# Mutating a minibinder against a plant C2 domain

The target was a C2 domain-containing protein from the malvids, a group of flowering plants; the sequence may cover just one domain.

Target sequence: MEFRPLDVTVLSAKGLKDVNLMTKMDVYAVVSISGDPRTAQKTPVDKDCGSSPKWHFPMKFTLDDAAAHANRLTLVFKIMSDRSLGDREVGSVHVPVKELLDAASVVDGKKSDDVAPPPALENVMSYCVRTPKGKPKGTLEFSYRFGEN

Starting minibinder, 94 residues: GDSDFSPGEQEKIKALKKSLGALLQIGYDAAADFTSIEQLEKLSEFLEPYIKKEIKKIKVSPRLLKYHFEIGEEMLNKFYEKSKKDILEDLASN

In silico complex, binder last:
């Protein structure tokens, strides 16, 4: 089994559904590979952020490289309102890892005499957040970078 | 508003808002699964007399008690209108 590192920075969200009645939301994200709780990592809670959390929080994942290329892995973001009487899912984003691989390789796909692009900035992505009822409400921004294996 | 009352009275107002807020948040979360306004109306018909009964138990001056009822009415209305808006939005998108 060959492993591929994936670095994710959970940047921010905006326009999220407000699931709190009287209080401003405190929001965090849970990020996992294919919804597997064993891979799950959490951002800190952004207190009093309402519908516009900002985290800029780095995470590291180790992927099965063959599964990633075979389109069998999904990067799953679950956005939660932190509440004392029980947290509530605000929404989620599901990103096929193959889609991230393809986006990363486009920079390298050009036939050229140039040296490989400098190791540089992470790719920044923006995805619609879907509520548990499937409605698009808000957007999530994250950046990512695949490591060498 | 709240500033018209003494600091001790303001603490009681905060306690009311906290307890009613928690109750109504539970109701709002439950209403998220509703598919009709009728379900919301039935929940509201249960909550209104329950809240009024609980407020009546609070031992405060008549003036502060009246204000407690006004707060309860305002918060219940916010619960109803937000839940109704969500249900109507869900129905319109189906």
């Amino acid at each position: 089994m060959e492993f591929r590192p994936l670095d994710v920075t959970v940047l921010s969200a905006k326009g999220l559904k407000d699931v709190n009645l009287m209080t401003k939301m405190d929001v965090y994200a849970v990020v996992s590979i294919s919804g597997d709780p064993r891979t799950a990592q959490k951002t800190p809670v952004d207190k009093d952020c309402g519908s516009s959390p900002k985290w800029h929080f780095p995470m590291k994942f180790t992927l099965d490289d063959a599964a990633a290329h075979a389109n069998r892995l999904t990067l799953v973001f679950k956005i939660m309102s932190d509440r004392s009487l029980g947290d509530r899912e605000v929404g989620s984003v599901h990103v096929p890892v193959k889609e991230l691989l393809d986006a990363a390789s486009v920079v390298d796909g050009k036939k050229s005499d140039d040296v490989a692009p400098p190791p540089a900035l992470e790719n920044v992505m923006s995805y619609c957040v879907r509520t548990p009822k499937g409605k698009p409400k808000g957007t999530l921004e994250f950046s990512y970078r695949f490591g060498e294996n | 508003g709240d500033s018209d009352f003494s600091p001790g009275e303001q603490e009681k107002i905060k306690a009311l808002k906290k307890s009613l807020g928690a109750l109504l948040q539970i109701g709002y979360d439950a209403a998220a699964d509703f598919t009709s306004i009728e379900q919301l109306e039935k929940l509201s018909e249960f909550l209104e007399p329950y809240i009024k009964k609980e407020i009546k138990k609070i031992k405060v001056s008549p003036r502060l008690l009246k204000y407690h009822f006004e707060i309860g009415e305002e918060m219940l209305n916010k619960f109803y209108e937000k839940s109704k808006k969500d249900i109507l939005e869900d129905l319109a998108s189906n």

The site lay mostly on loops. The target's K17–M22 stretch offered charges, backbone groups and hydrophobic side chains, while R83, R88, K133 and K135 supplied further positive charge. All structures and binding outcomes here were computed, not measured. Every mutation was in the binder, and each trial was built on and compared with the best design so far.

## Trial 1: Y50L and N77D

Neither Y50 in helix 2 nor N77 in helix 3 had a steady target contact. Replacing them was predicted to be very damaging. No reliable binding pose emerged, a result the contacts did not explain.

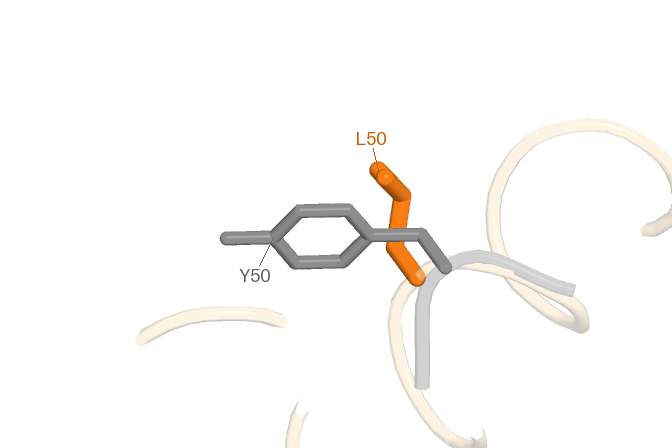
Y50L, with the old side chain gray and the new one orange; target residues, blue in other close-ups, are too distant to appear. Only one of the repeated predictions is pictured each time, with dashes for its possible hydrogen bonds; the text follows the consensus of the predictions, so the two can differ.

## Trial 2: M75F and D90E

In helix 3, M75 rested against target M22, and D90 formed a salt bridge with target K133. The calculation strongly disfavored the pair and could not place the binder confidently. Either the bulkier ring or the longer acid might have fitted poorly.

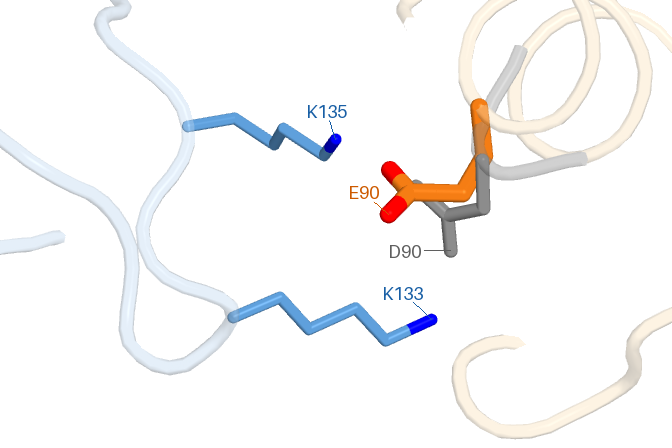
D90E with target K133 and K135.

## Trial 3: Q25L and K82E

Q25 in helix 1 hydrogen-bonded to the backbone of target V19 and L21 and touched R83. K82 in helix 3 paired with target D18, hydrogen-bonded to the N20 backbone and lay against L21. Predicted affinity was much lower, with no dependable pose. Leucine's side chain cannot hydrogen-bond, and glutamate would face a like charge, so either could have contributed.

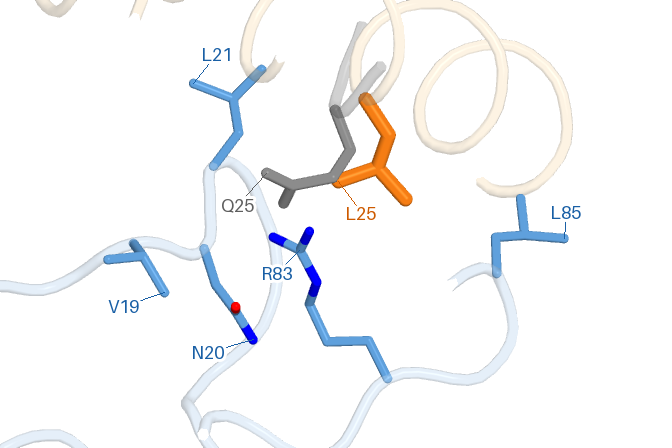
Q25L laid onto the earlier pose, near target V19, L21 and R83.

## Trial 4: D29N and E89K

D29 in helix 1 made salt bridges with target R83 and R88, while E89 in helix 3 grazed target K137. The variant was a far poorer predicted binder, and its placement was uncertain. Both mutations removed negative charge near basic target residues, plausibly weakening the attraction.

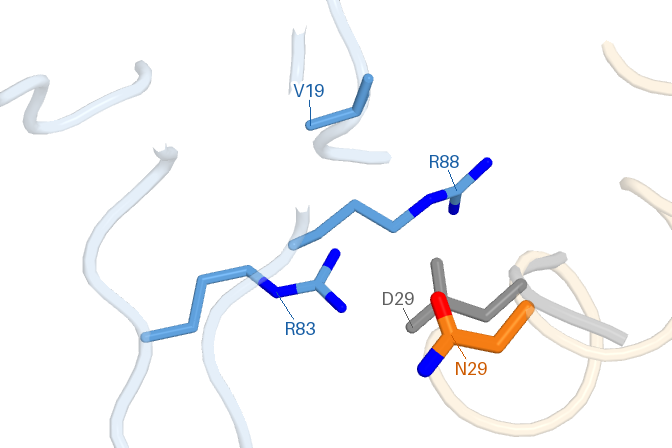
D29N laid onto the earlier pose, with target V19, R83 and R88.

## Trial 5: D29Q and D86G

Here D29, the partner of both target arginines, changed along with D86, which bridged from helix 3 to target K17. A much weaker binder was expected, and no clear pose was found. Glutamine lacks aspartate's charge, and glycine may have loosened the helix.

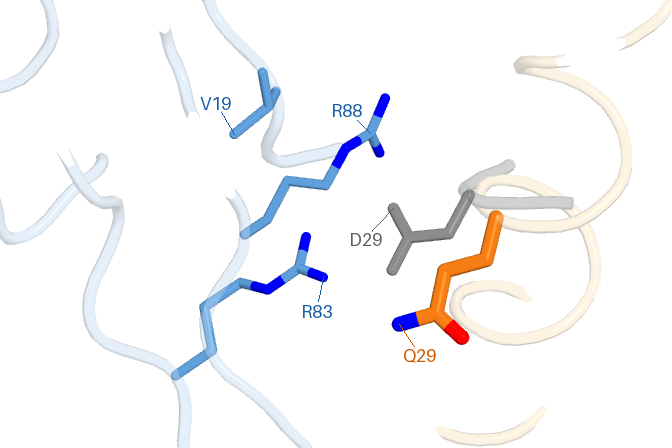
D29Q laid onto the earlier pose, with target V19, R83 and R88.

## Trial 6: K66A and L91I

K66 and L91, both in helix 3, made no lasting contact with the target. The calculation favored these mutations, and both were carried forward. The new residues made no steady contact either, leaving the gain unexplained.

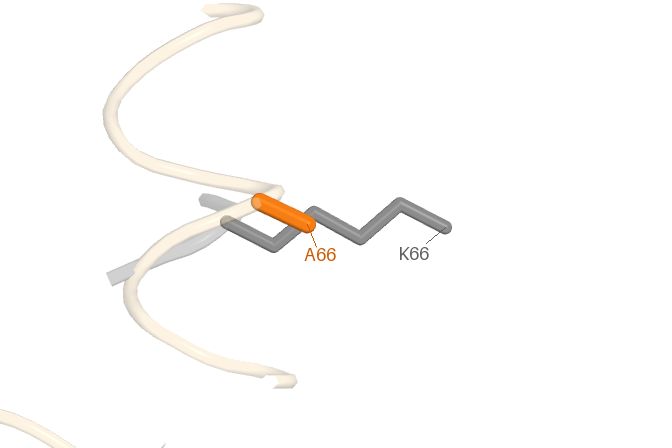
K66A, with no target residue near enough to draw.

## Trial 7: F34E and F79K

F34, in a loop, brushed target K133, and F79 in helix 3 packed against target L21. The pair was predicted to be severely damaging, yielding no trustworthy pose. Putting a charge beside the hydrophobic L21 was a possible cause, though losing F34's ring could also have mattered.

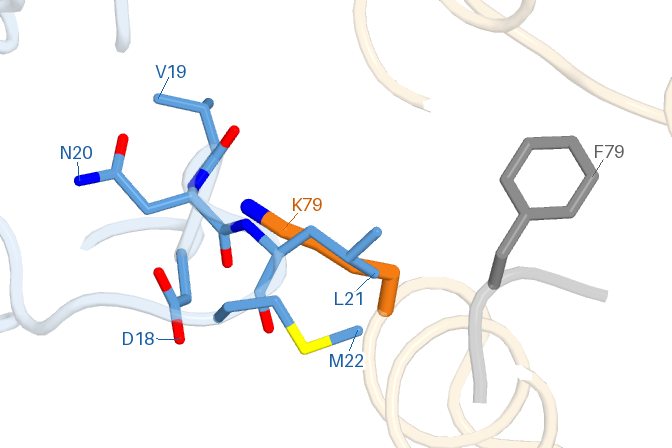
F79K laid onto the earlier pose, beside target D18–M22.

## Trial 8: D29S and K78S

D29 held target R83 and R88, while K78 in helix 3 hydrogen-bonded to the backbone of target L21 and leaned on M22. Predicted affinity was far lower, and the pose was unresolved. Serine probably lacked the charge and reach to replace either residue. Neutral substitutions at 29 had repeatedly accompanied losses, though always alongside another mutation.

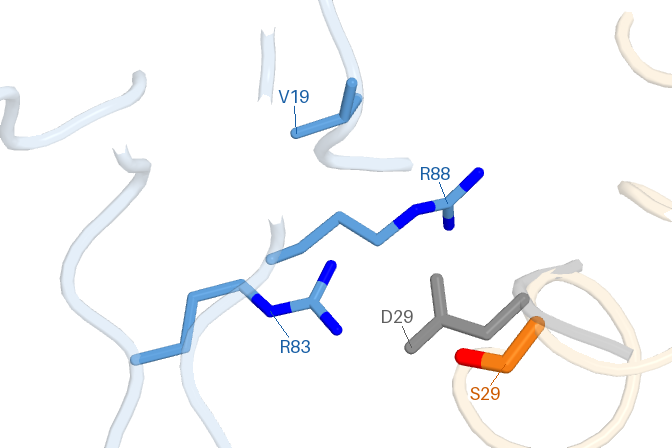
D29S laid onto the earlier pose, with target V19, R83 and R88.

## Trial 9: T35D and D86M

The loop residue T35 had no steady target contact, whereas D86 formed a salt bridge with target K17. This variant was a much better predicted binder and became the best design so far.

D35 gained a salt bridge with target K133, and M86 packed against K17, presumably along the lysine's hydrocarbon stem. Elsewhere, binder Y28 gained contact with target N20, binder D29 traded its salt bridge to R88 for a backbone hydrogen bond, and binder K82 shifted a hydrogen bond from the D18 backbone to that of L21. The new ion pair, the packing or both could have produced the gain.

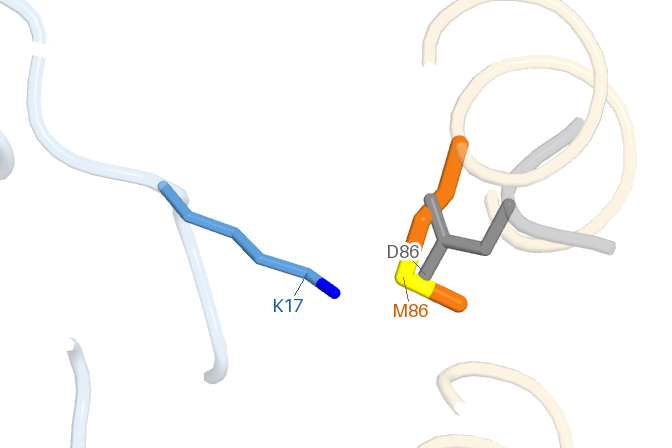
D86M with target K17.

## Trial 10: M75Y and M86E

M75 lay against target M22, and M86 against target K17. The calculation heavily disfavored the replacements and settled on no convincing pose. Both added polarity at packing contacts, which may have outweighed any attraction between glutamate and K17.

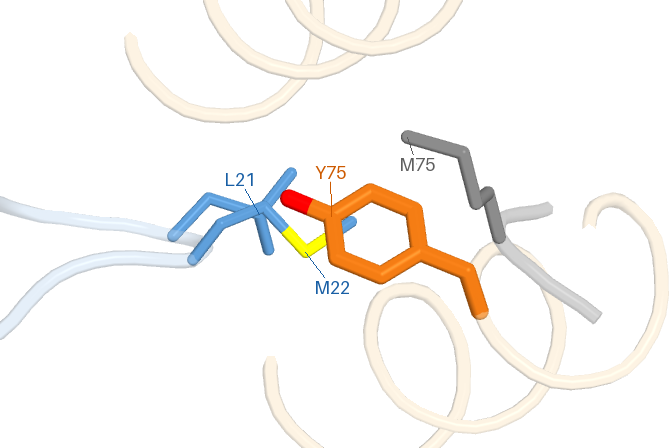
M75Y laid onto the earlier pose, with target L21 and M22.

## Trial 11: L65Q and M75F

L65 in helix 3 had no steady target contact, and M75 touched target M22. The variant was expected to be a stronger binder, so both mutations were kept.

Q65 made no lasting contact, while F75 preserved the packing on M22, whose flexible side chain often sits well against aromatic rings. Neither mutation could be credited alone. The result did suggest that trial 2's loss came from D90E or from that earlier background.

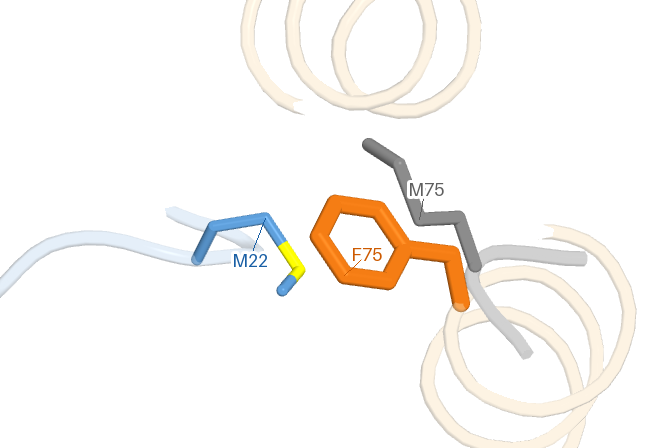
M75F with target M22.

## Trial 12: D90Q and S93L

D90 paired with target K133 and touched K135, which the loop residue S93 only skimmed. Predicted affinity was lower. Q90 hydrogen-bonded to target K17 instead, L93 grazed target P136, and binder F34 lost its backbone hydrogen bond to K133. A looser hold on K133 was the likely cost.

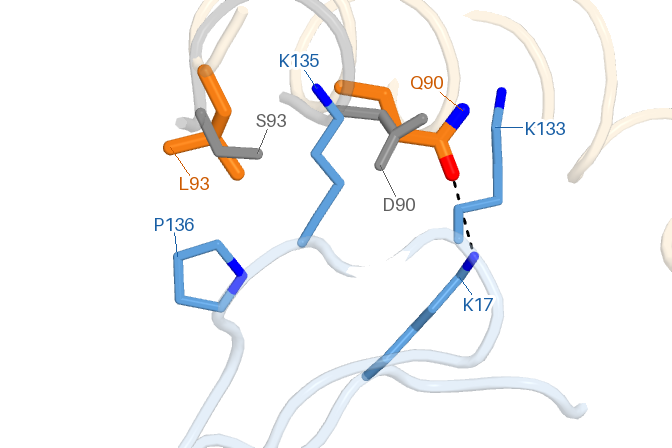
D90Q and S93L with target K17, K133, K135 and P136.

## Trial 13: Q25F and K82Y

Q25 hydrogen-bonded to the backbone of target V19 and L21; K82 did so at N20 and L21 and also paired with D18. The aromatic replacements were predicted to be highly damaging, with no credible pose. Bulky rings probably could not reproduce these polar contacts.

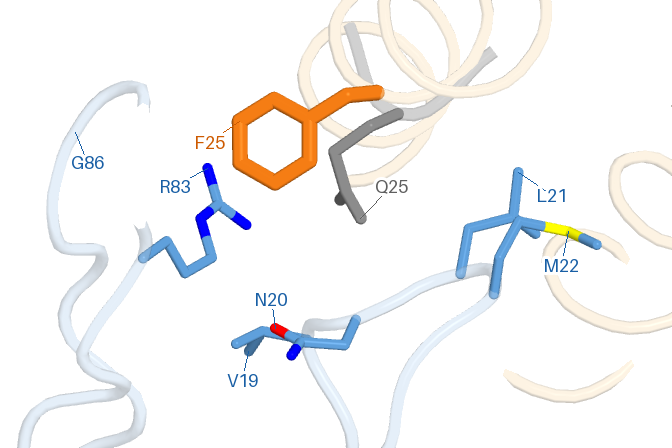
Q25F laid onto the earlier pose, near target V19–M22 and R83.

## Trial 14: L24I and K82E

L24 in helix 1 made slight contact with target L21, while K82 engaged target D18, N20 and L21. The result was a far poorer predicted binder.

I24 packed against target L21 and M22, and binder K78 gained contact with L21. However, E82 kept only its packing on L21, losing the salt bridge and hydrogen bonds, and binder Y28 lost contact with N20. Extra packing apparently could not make up for the lysine's polar interactions.

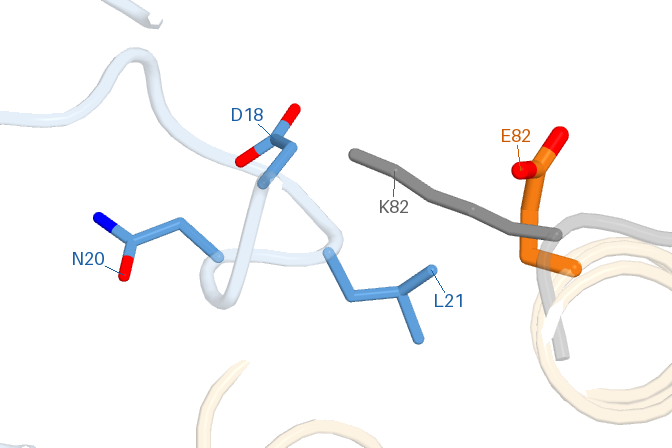
K82E with target D18, N20 and L21.

## Trial 15: Q25N and F34S

Besides its hydrogen bonds, Q25 touched target N20 and R83; F34's backbone hydrogen-bonded to target K133. The calculation sharply disfavored this pair.

N25 kept both hydrogen bonds but packed on target L21 instead, and S34 merely brushed K133. Binder D33 gained a salt bridge with R88, while D29 lost its backbone hydrogen bond to R88 and D90 its bridge to K133. The shorter amide or the altered loop may have shifted the binder.

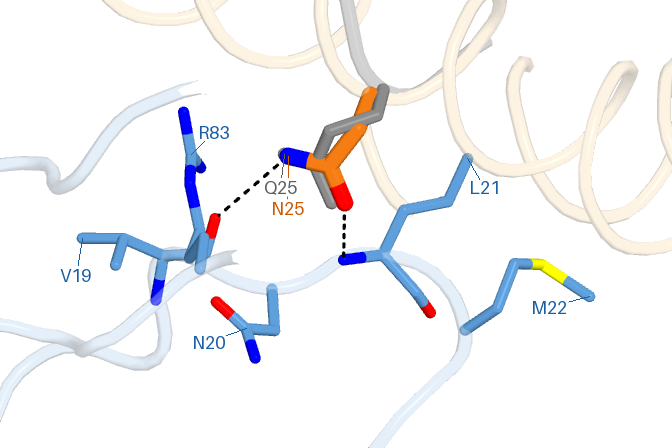
Q25N with target V19–M22 and R83.

## Trial 16: K78G and K82V

K78 rested on target M22, and K82 bonded to target D18, N20 and L21. A much weaker binder was expected, and no pose was well defined. Neither replacement has lysine's reach or charge, and both tend to destabilize helices, possibly compounding the loss.

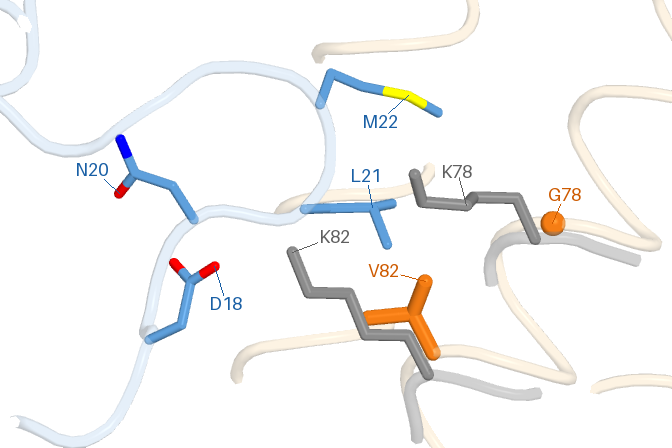
K78G and K82V with target D18, N20, L21 and M22.

## The resulting design

The overall best came from trial 11 and carried T35D, L65Q, K66A, M75F, D86M and L91I. Its predicted affinity was much higher than the starting design's. Its interface was confidently modelled and included salt bridges from binder D29 to both target R83 and R88.

Final sequence: GDSDFSPGEQEKIKALKKSLGALLQIGYDAAADFDSIEQLEKLSEFLEPYIKKEIKKIKVSPRLQAYHFEIGEEFLNKFYEKSKKMILEDIASN

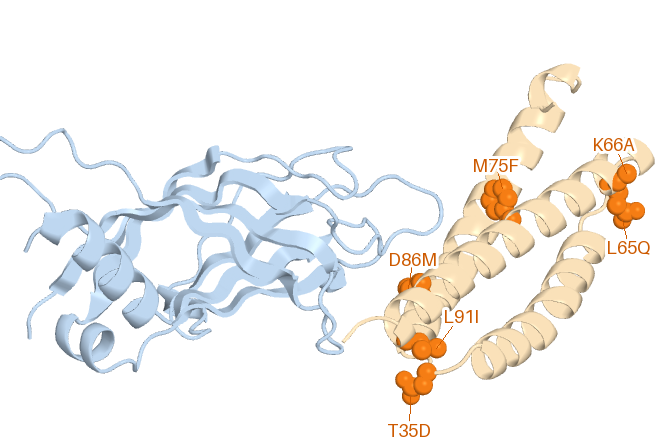
The final complex, with the target pale blue, the binder pale orange and side chains differing from the start as orange spheres.

## What this target wants from a binder

The predictions favored a hydrophobic patch bordered by matched charges. Binder Y28 and F79 covered target L21, F75 and the long K78 side chain met M22, and methionine at 86 lay along K17. Glutamine at 25 and lysine at 82 hydrogen-bonded to the target's loop backbone, with K82 also pairing with D18. Aspartates suited the basic residues: binder D29 for R83 and R88, and D35 and D90 for K133, which F34's backbone also held.

The calculations argued against replacing Q25 or K82, neutralizing D29 or D90, shortening K78, and adding polarity at 34, 75 or 79. Because mutations always came in pairs, these preferences remained inferences about individual positions.